User: The target is the gliding motility lipoprotein GldH from Flavobacterium: MKTIRVMAVLMLVVLSSCEQNQVYRKFEKNFKENRWQKTDVRTYEFEIVQGATQYNMDVHFAHVFGYQFPSVPLTVTIENPDKTTTIKKINLEVLDKEGKDNGDCAGDICDLYATVFEDASLPVGKYKVSVSQDFEGEYLPNILGFGIEVYANLD
The starting minibinder is: SEEEEMAKDLAEELMRAFNLLDYEYDQTKSPEKKEEFREMMRIIVRGLKVLRDFFEEKGLEKEKGLAQRIIDIFEAQ

Predicted structure:
Amino acid sequence: MKTIRVMAVLMLVVLSSCEQNQVYRKFEKNFKENRWQKTDVRTYEFEIVQGATQYNMDVHFAHVFGYQFPSVPLTVTIENPDKTTTIKKINLEVLDKEGKDNGDCAGDICDLYATVFEDASLPVGKYKVSVSQDFEGEYLPNILGFGIEVYANLD
Amino acid sequence: SEEEEMAKDLAEELMRAFNLLDYEYDQTKSPEKKEEFREMMRIIVRGLKVLRDFFEEKGLEKEKGLAQRIIDIFEAQ
Repeated sequence: MKTIRVMAVLMLVVLSSCEQNQVYRKFEKNFKENRWQKTDVRTYEFEIVQGATQYNMDVHFAHVFGYQFPSVPLTVTIENPDKTTTIKKINLEVLDKEGKDNGDCAGDICDLYATVFEDASLPVGKYKVSVSQDFEGEYLPNILGFGIEVYANLD
Repeated sequence: SEEEEMAKDLAEELMRAFNLLDYEYDQTKSPEKKEEFREMMRIIVRGLKVLRDFFEEKGLEKEKGLAQRIIDIFEAQ
């Protein structure tokens, strides 16, 4: 009986771990020729169903090893449930001061996460997020993927 | 070793320089500047070939593969 209760508790913990505090995750690898065009605005939609906790949003930028630019400017535009807009300007620091990757590199692919907001009280409702790159060139090269993550603080 | 770490650092900087020159090559419309960028990339690739062979000799397969990727990109152009 003690072993059955321990197994049941372990099964419940595993199920809870699988559900994590993740509200939304989308990651896209559909950048033609590994180029993010200046006119290519990436869009996301998510819903907050509980208003009693705080939330975090990160962007996920995947790029080639040996990236040629130390930083990448982004504009993140968030349409709130009440139709007001929040704008976040983010400078992705791809390389550190020594020219080494700040992201996690596995072979020729590097994954960088950067905070849009953390510990935010988000009203219940639907959100629309748009992300565009503000790089000065005609396109941003050597991008392998982009997305966002939204997750809740538990406790 | 110190020699291996210096080679890794140099290879990374050469790959970064190649990627920058490749971008500039694509952006410029001047045939003369395009040729200048192409020649700079060729010099970098020559250096990467030396480093690739060094990595192979030392059994540094990850670093060898990274250098080879840039070499292949250049030679496919």

Advisor: All structures and binding changes here are computed predictions, not laboratory measurements.

User: What do the binder mutations E12D, E13D, L20V and Q27M do together?

Advisor: They are predicted to impair binding severely, so the starting design remains the template, the sequence being mutated. Originally, E12 rests against target F65 and L20 against target F69, while E13 and Q27 make little contact. The variant cannot be placed reliably, leaving the cause unclear.

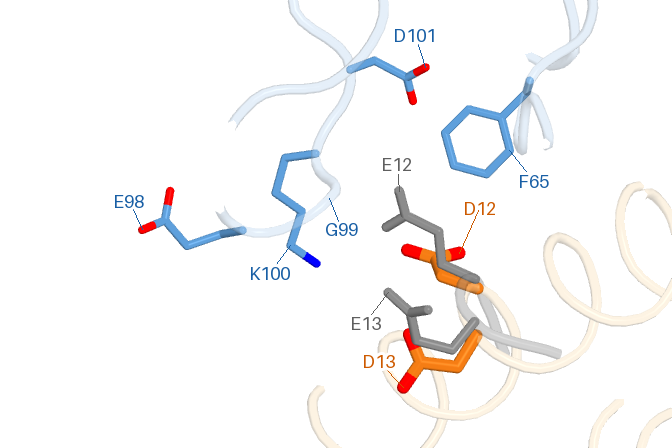
E12D and E13D near target F65, K100 and D101, with old side chains gray, new ones orange and target residues blue. Here and below, any dashes link polar atoms that lie close in one sampled model; the text follows the consensus of the predictions, so the two can differ.

User: What about M15I?

Advisor: It scores above the start and becomes the template. Both side chains lie against target F65; the stiffer, branched isoleucine may fit that ring better. Elsewhere, binder L20 gains contact with target Q68, and binder Y23 loses its hydrogen bond to the backbone of target Y139.

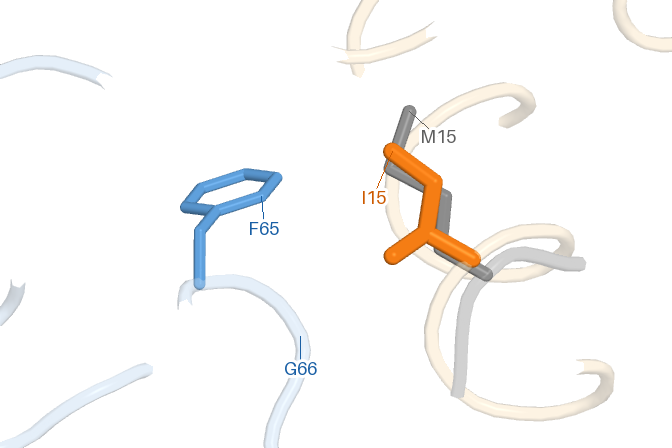
M15I beside target F65 and G66.

User: And E12I with R69Y?

Advisor: That variant is far inferior by the score. I12 still touches target F65 but lacks the glutamate's salt bridge to target K100. Y69 only grazes target D108, with which the arginine pairs. Losing either charge pair could contribute.

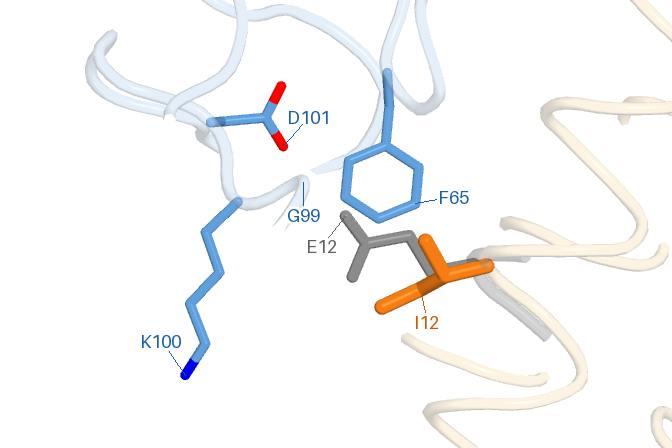
E12I near target F65, K100 and D101.

User: How does Y23F fare?

Advisor: It scores about level with the template, which keeps Y23. Either ring nestles among target F69, F135, Y139 and P141, suggesting that this hydrophobic patch has little need for the hydroxyl.

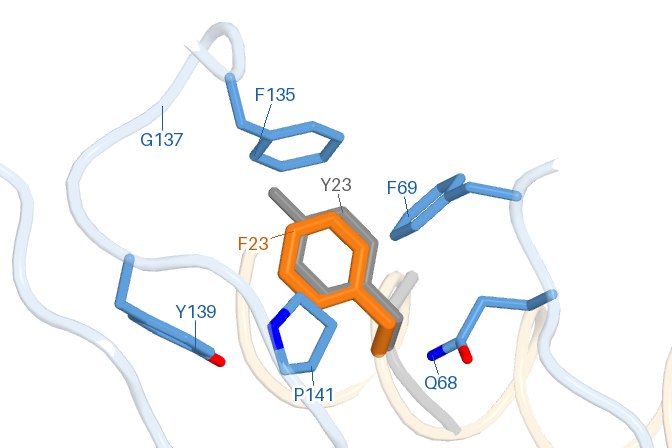
Y23F among target F69, F135, Y139 and P141.

User: What happens with L20F and L66Q?

Advisor: Predicted binding is essentially unchanged, and neither is kept. Binder position 20 shifts its contact from target Q68 to F69. Q66 stays against target F65 and G107, giving up D108 but hydrogen bonding to the G107 backbone. The mutations may each be neutral, or may offset one another.

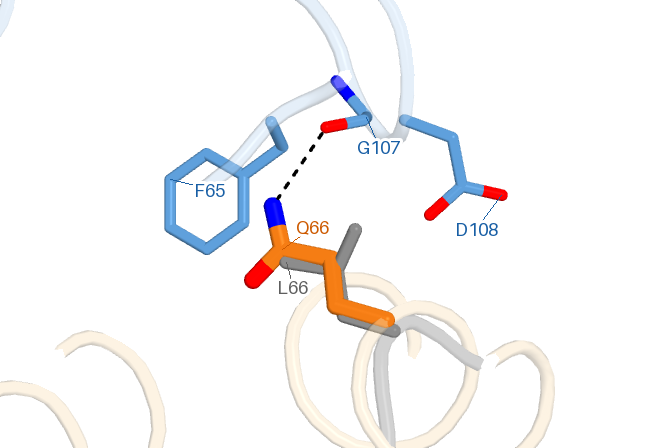
L66Q beside target F65, G107 and D108.

User: And E12Y with Y23M?

Advisor: The pair scores far below the template. With no reliable placement, its contacts are unknown. It removes both the charge that pairs with target K100 and the ring that sits in the target's aromatic patch, and either could matter.

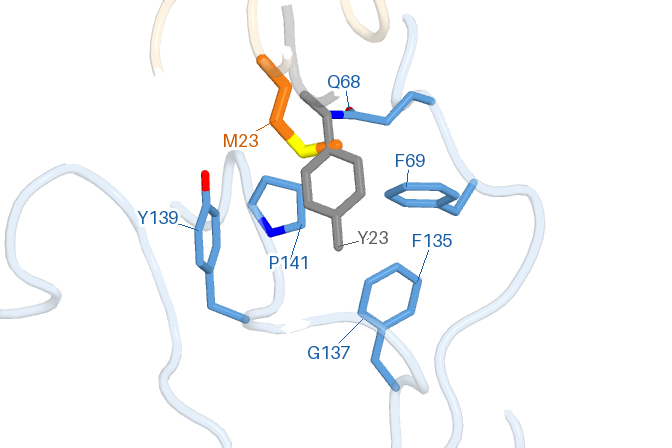
Y23M with target F69, F135, Y139 and P141.

User: What do R16I and R69Y do?

Advisor: They are predicted to impair binding greatly. Binder R16 lies against target G66 and L95 and hydrogen bonds to the backbone of target Y67 and G99. Isoleucine, with no side-chain donor, keeps only the G66 contact. Binder Y69 touches target D108 without a salt bridge, so both lost arginines are suspects.

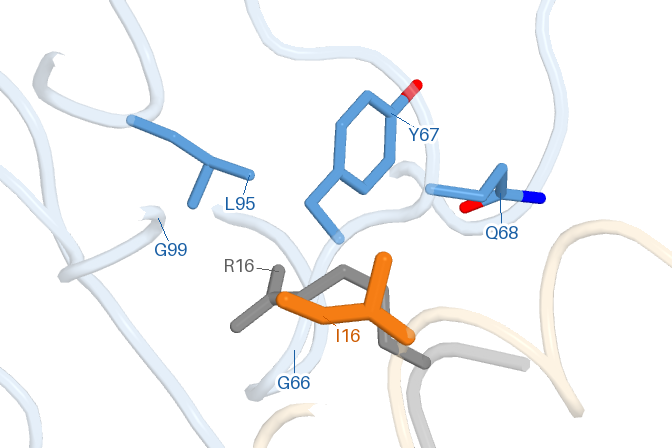
R16I near target G66, Y67, L95 and G99.

User: How about R16A with D26Y?

Advisor: By the score it is far inferior, and its position on the target is uncertain. Alanine cannot supply the arginine's hydrogen bonds, and tyrosine cannot replace the salt bridge from binder D26 to target R35. Both losses plausibly hurt.

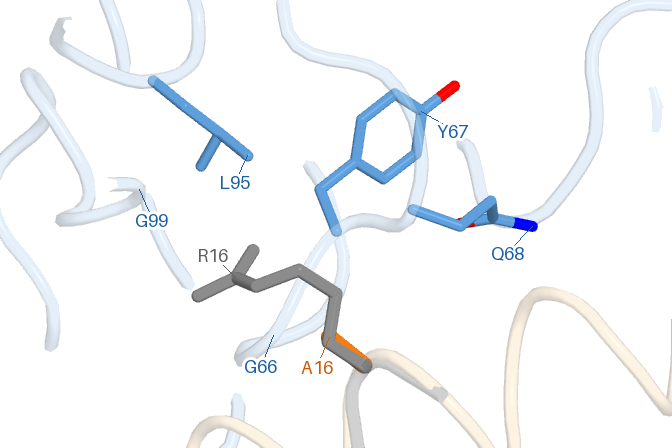
R16A with target G66, Y67, L95 and G99.

User: And D26L with L66E?

Advisor: This variant scores far below the template. L26 loses the salt bridge to target R35. E66 keeps target F65 but loses G107 and D108, perhaps because its negative charge is repelled by that aspartate. The effects cannot be separated.

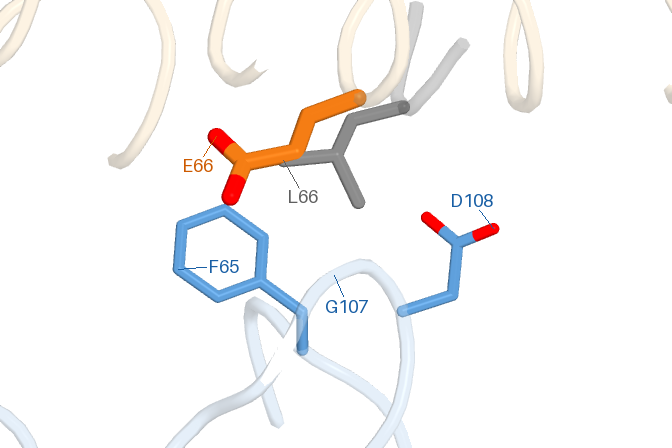
L66E beside target F65, G107 and D108.

User: What comes of R16S, L20T, Y23I and Q27V?

Advisor: Predicted binding is sharply impaired, and no dependable arrangement emerges. In the template, R16 bonds to the target backbone, L20 touches target Q68, Y23 occupies the aromatic patch and Q27 hydrogen bonds to target Y139. The smaller replacements may fail to reach these partners.

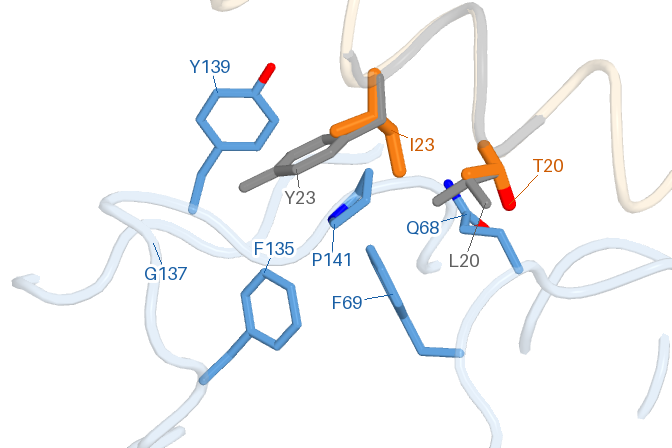
Y23I and L20T near target Q68, F69 and Y139, with the variant superimposed on the earlier design's pose.

User: What does R16H do alone?

Advisor: It scores far below the template. The contacts do not explain this, since H16 still touches target G66 and L95 and bonds to the backbone of Y67 and G99. Arginine's reach or positive charge may be what counts, which would also fit the variants carrying isoleucine, alanine or serine here.

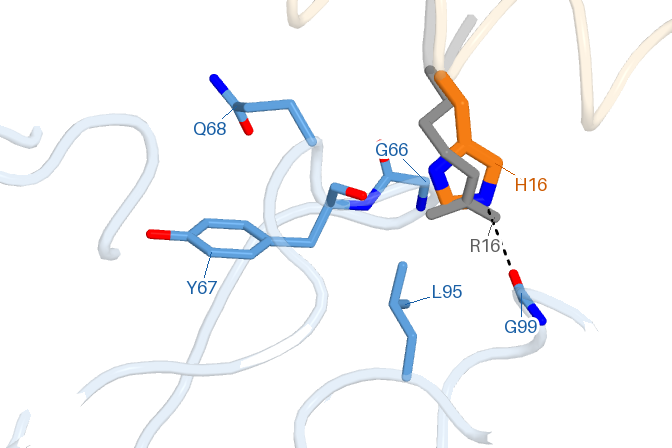
R16H among target G66, Y67, L95 and G99.

User: And N19Q?

Advisor: It is predicted to impair binding. Like N19, Q19 hydrogen bonds to the backbone of target G66 and engages target Q68, and it adds a bond to the backbone of target F65. No lost contact accounts for the decline; the longer side chain may fit less comfortably against this loop.

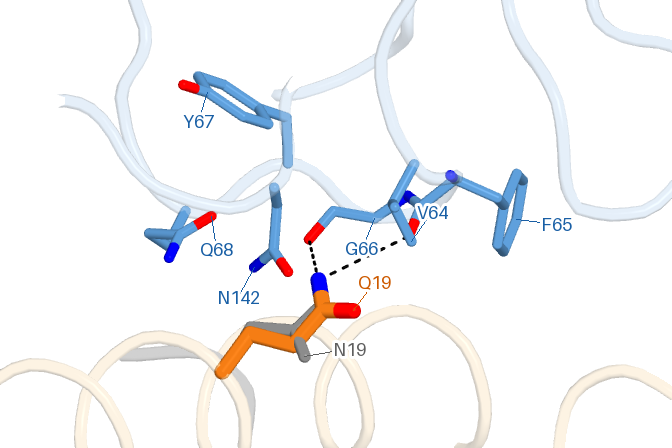
N19Q beside target F65, G66 and Q68.

User: What about E12N, L20F, Y23F and R69S?

Advisor: The combination is far inferior by the score. N12 loses the salt bridge to target K100, S69 lets go of target D108, and F20 only brushes target Q68. Binder R16 also loses its bond to target Y67. F23 keeps its packing and is neutral alone, so the other mutations are likelier causes.

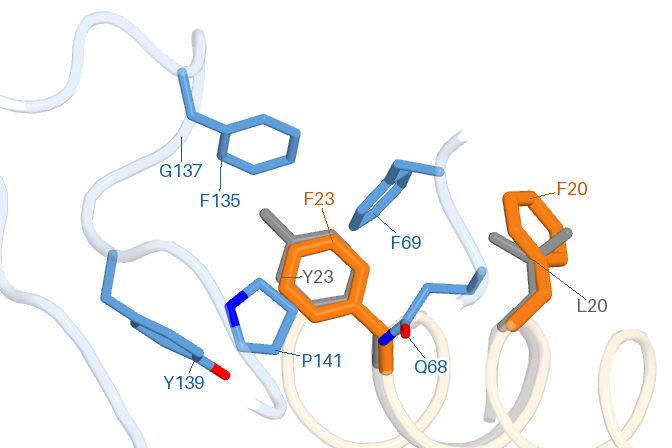
Y23F and L20F near target Q68, F69, F135 and Y139.

User: And E12R, L20A, Y23F and D26G?

Advisor: Together they score far below the template. R12 forms a salt bridge with target D101 and F23 holds the aromatic patch, but A20 hardly reaches target Q68 and G26 loses target R35. Glycine may also destabilize the binder's first helix.

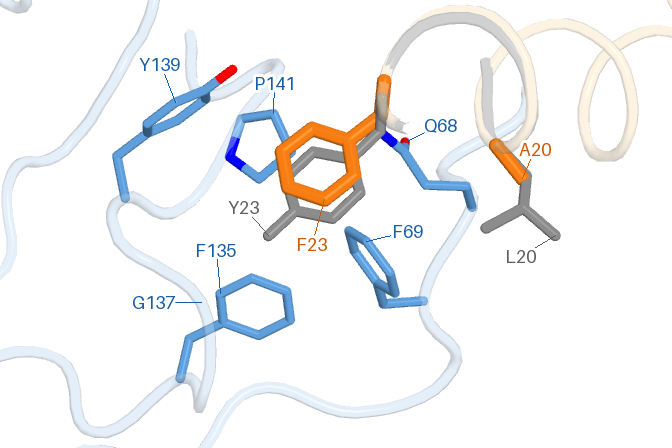
Y23F and L20A near target Q68, F69, F135 and Y139.

User: How do E12D, D26L, L66F and R69K fare?

Advisor: They are predicted to impair binding heavily, with no trustworthy placement to inspect. L26 cannot form a salt bridge with target R35, while the other mutations reshape side chains that meet target F65, K100 and D108. No single cause can be assigned.

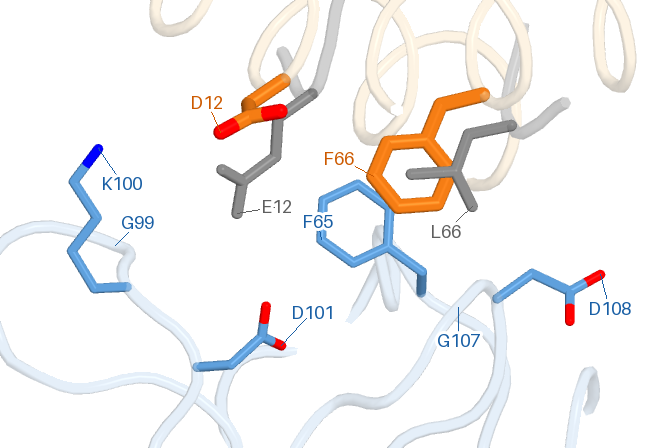
L66F and E12D with target F65, K100, G107 and D108.

User: What about E12R with D26E?

Advisor: This variant is superior by the score and becomes the template. R12 lies against target F65 and K100, giving up the K100 salt bridge but removing a negative charge near target D101. E26 preserves the bridge to target R35 with a longer side chain. Less repulsion or better reach could explain the gain, which comes even though binder R16 loses its bond to target Y67.

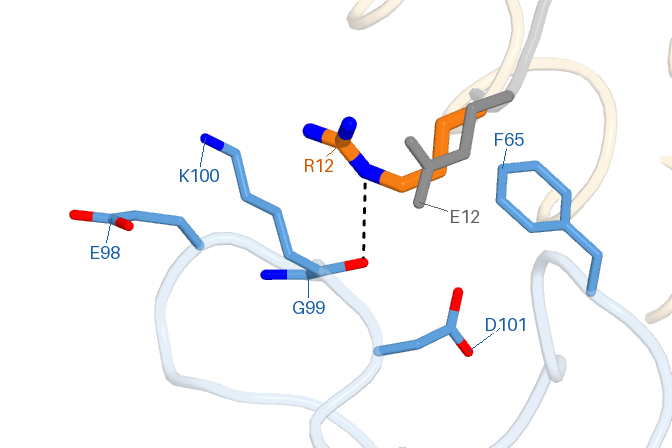
E12R near target F65, K100 and D101.

User: And R12H, Y25R, P31K and A76R?

Advisor: They are predicted to improve binding, and all are kept. H12 stays against target F65 and trades contact with target K100 for a hydrogen bond to D101. Binder D9 regains a salt bridge to target K100, and binder R16 its bond to the target Y67 backbone. Binder positions 25, 31 and 76 make no consistent target contact before or after, but could act through folding or overall charge, so H12 cannot take sole credit.

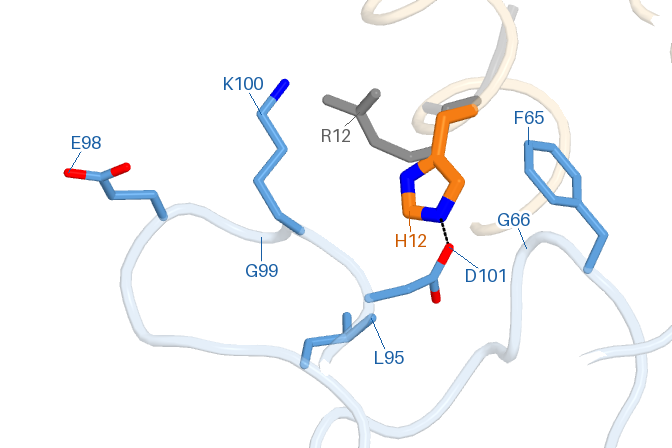
R12H near target F65, K100 and D101.

User: Which design is best overall?

Advisor: That latest variant, which scores far above the start. It carries E12H, M15I, Y25R, D26E, P31K and A76R: SEEEEMAKDLAHELIRAFNLLDYEREQTKSKEKKEEFREMMRIIVRGLKVLRDFFEEKGLEKEKGLAQRIIDIFERQ

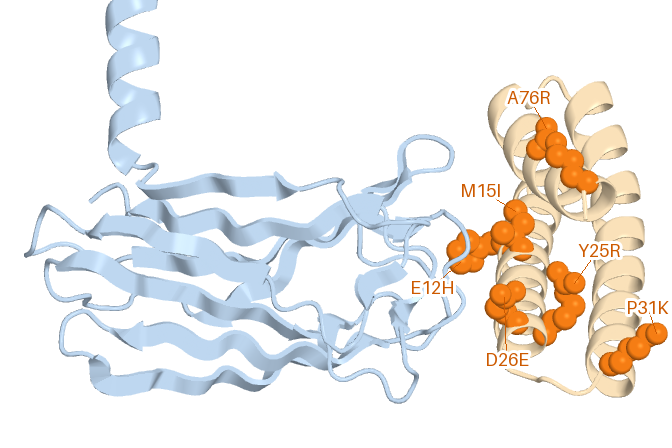
The whole final complex, with the target pale blue, the binder pale orange and side chains that differ from the start as orange spheres.

User: What does this target want from a binder?

Advisor: The predictions favor a helix that covers the target's exposed aromatic residues and hydrogen bonds to its loop backbone. On the binder, that means isoleucine at 15 against target F65, tyrosine or phenylalanine at 23 in the patch around target F69 and Y139, and arginine at 16 and asparagine at 19 for the backbone around target G66 and Y67. Binder L20 and L66 add packing, though L20F and L66Q are tolerated together.

Around this core, the predictions favor complementary polar groups: acids at binder 9 and 26 for target K100 and R35, arginine at 69 for target D108, and histidine at 12 for target D101. These preferences are less certain, since they rest on contacts and combined mutations.

The predictions argue against replacing binder R16 or lengthening N19, even when the contacts look preserved. More tentatively, they disfavor removing the ring at binder 23, dropping the charge at 26 or 69, or putting an acid at 66 beside target D108.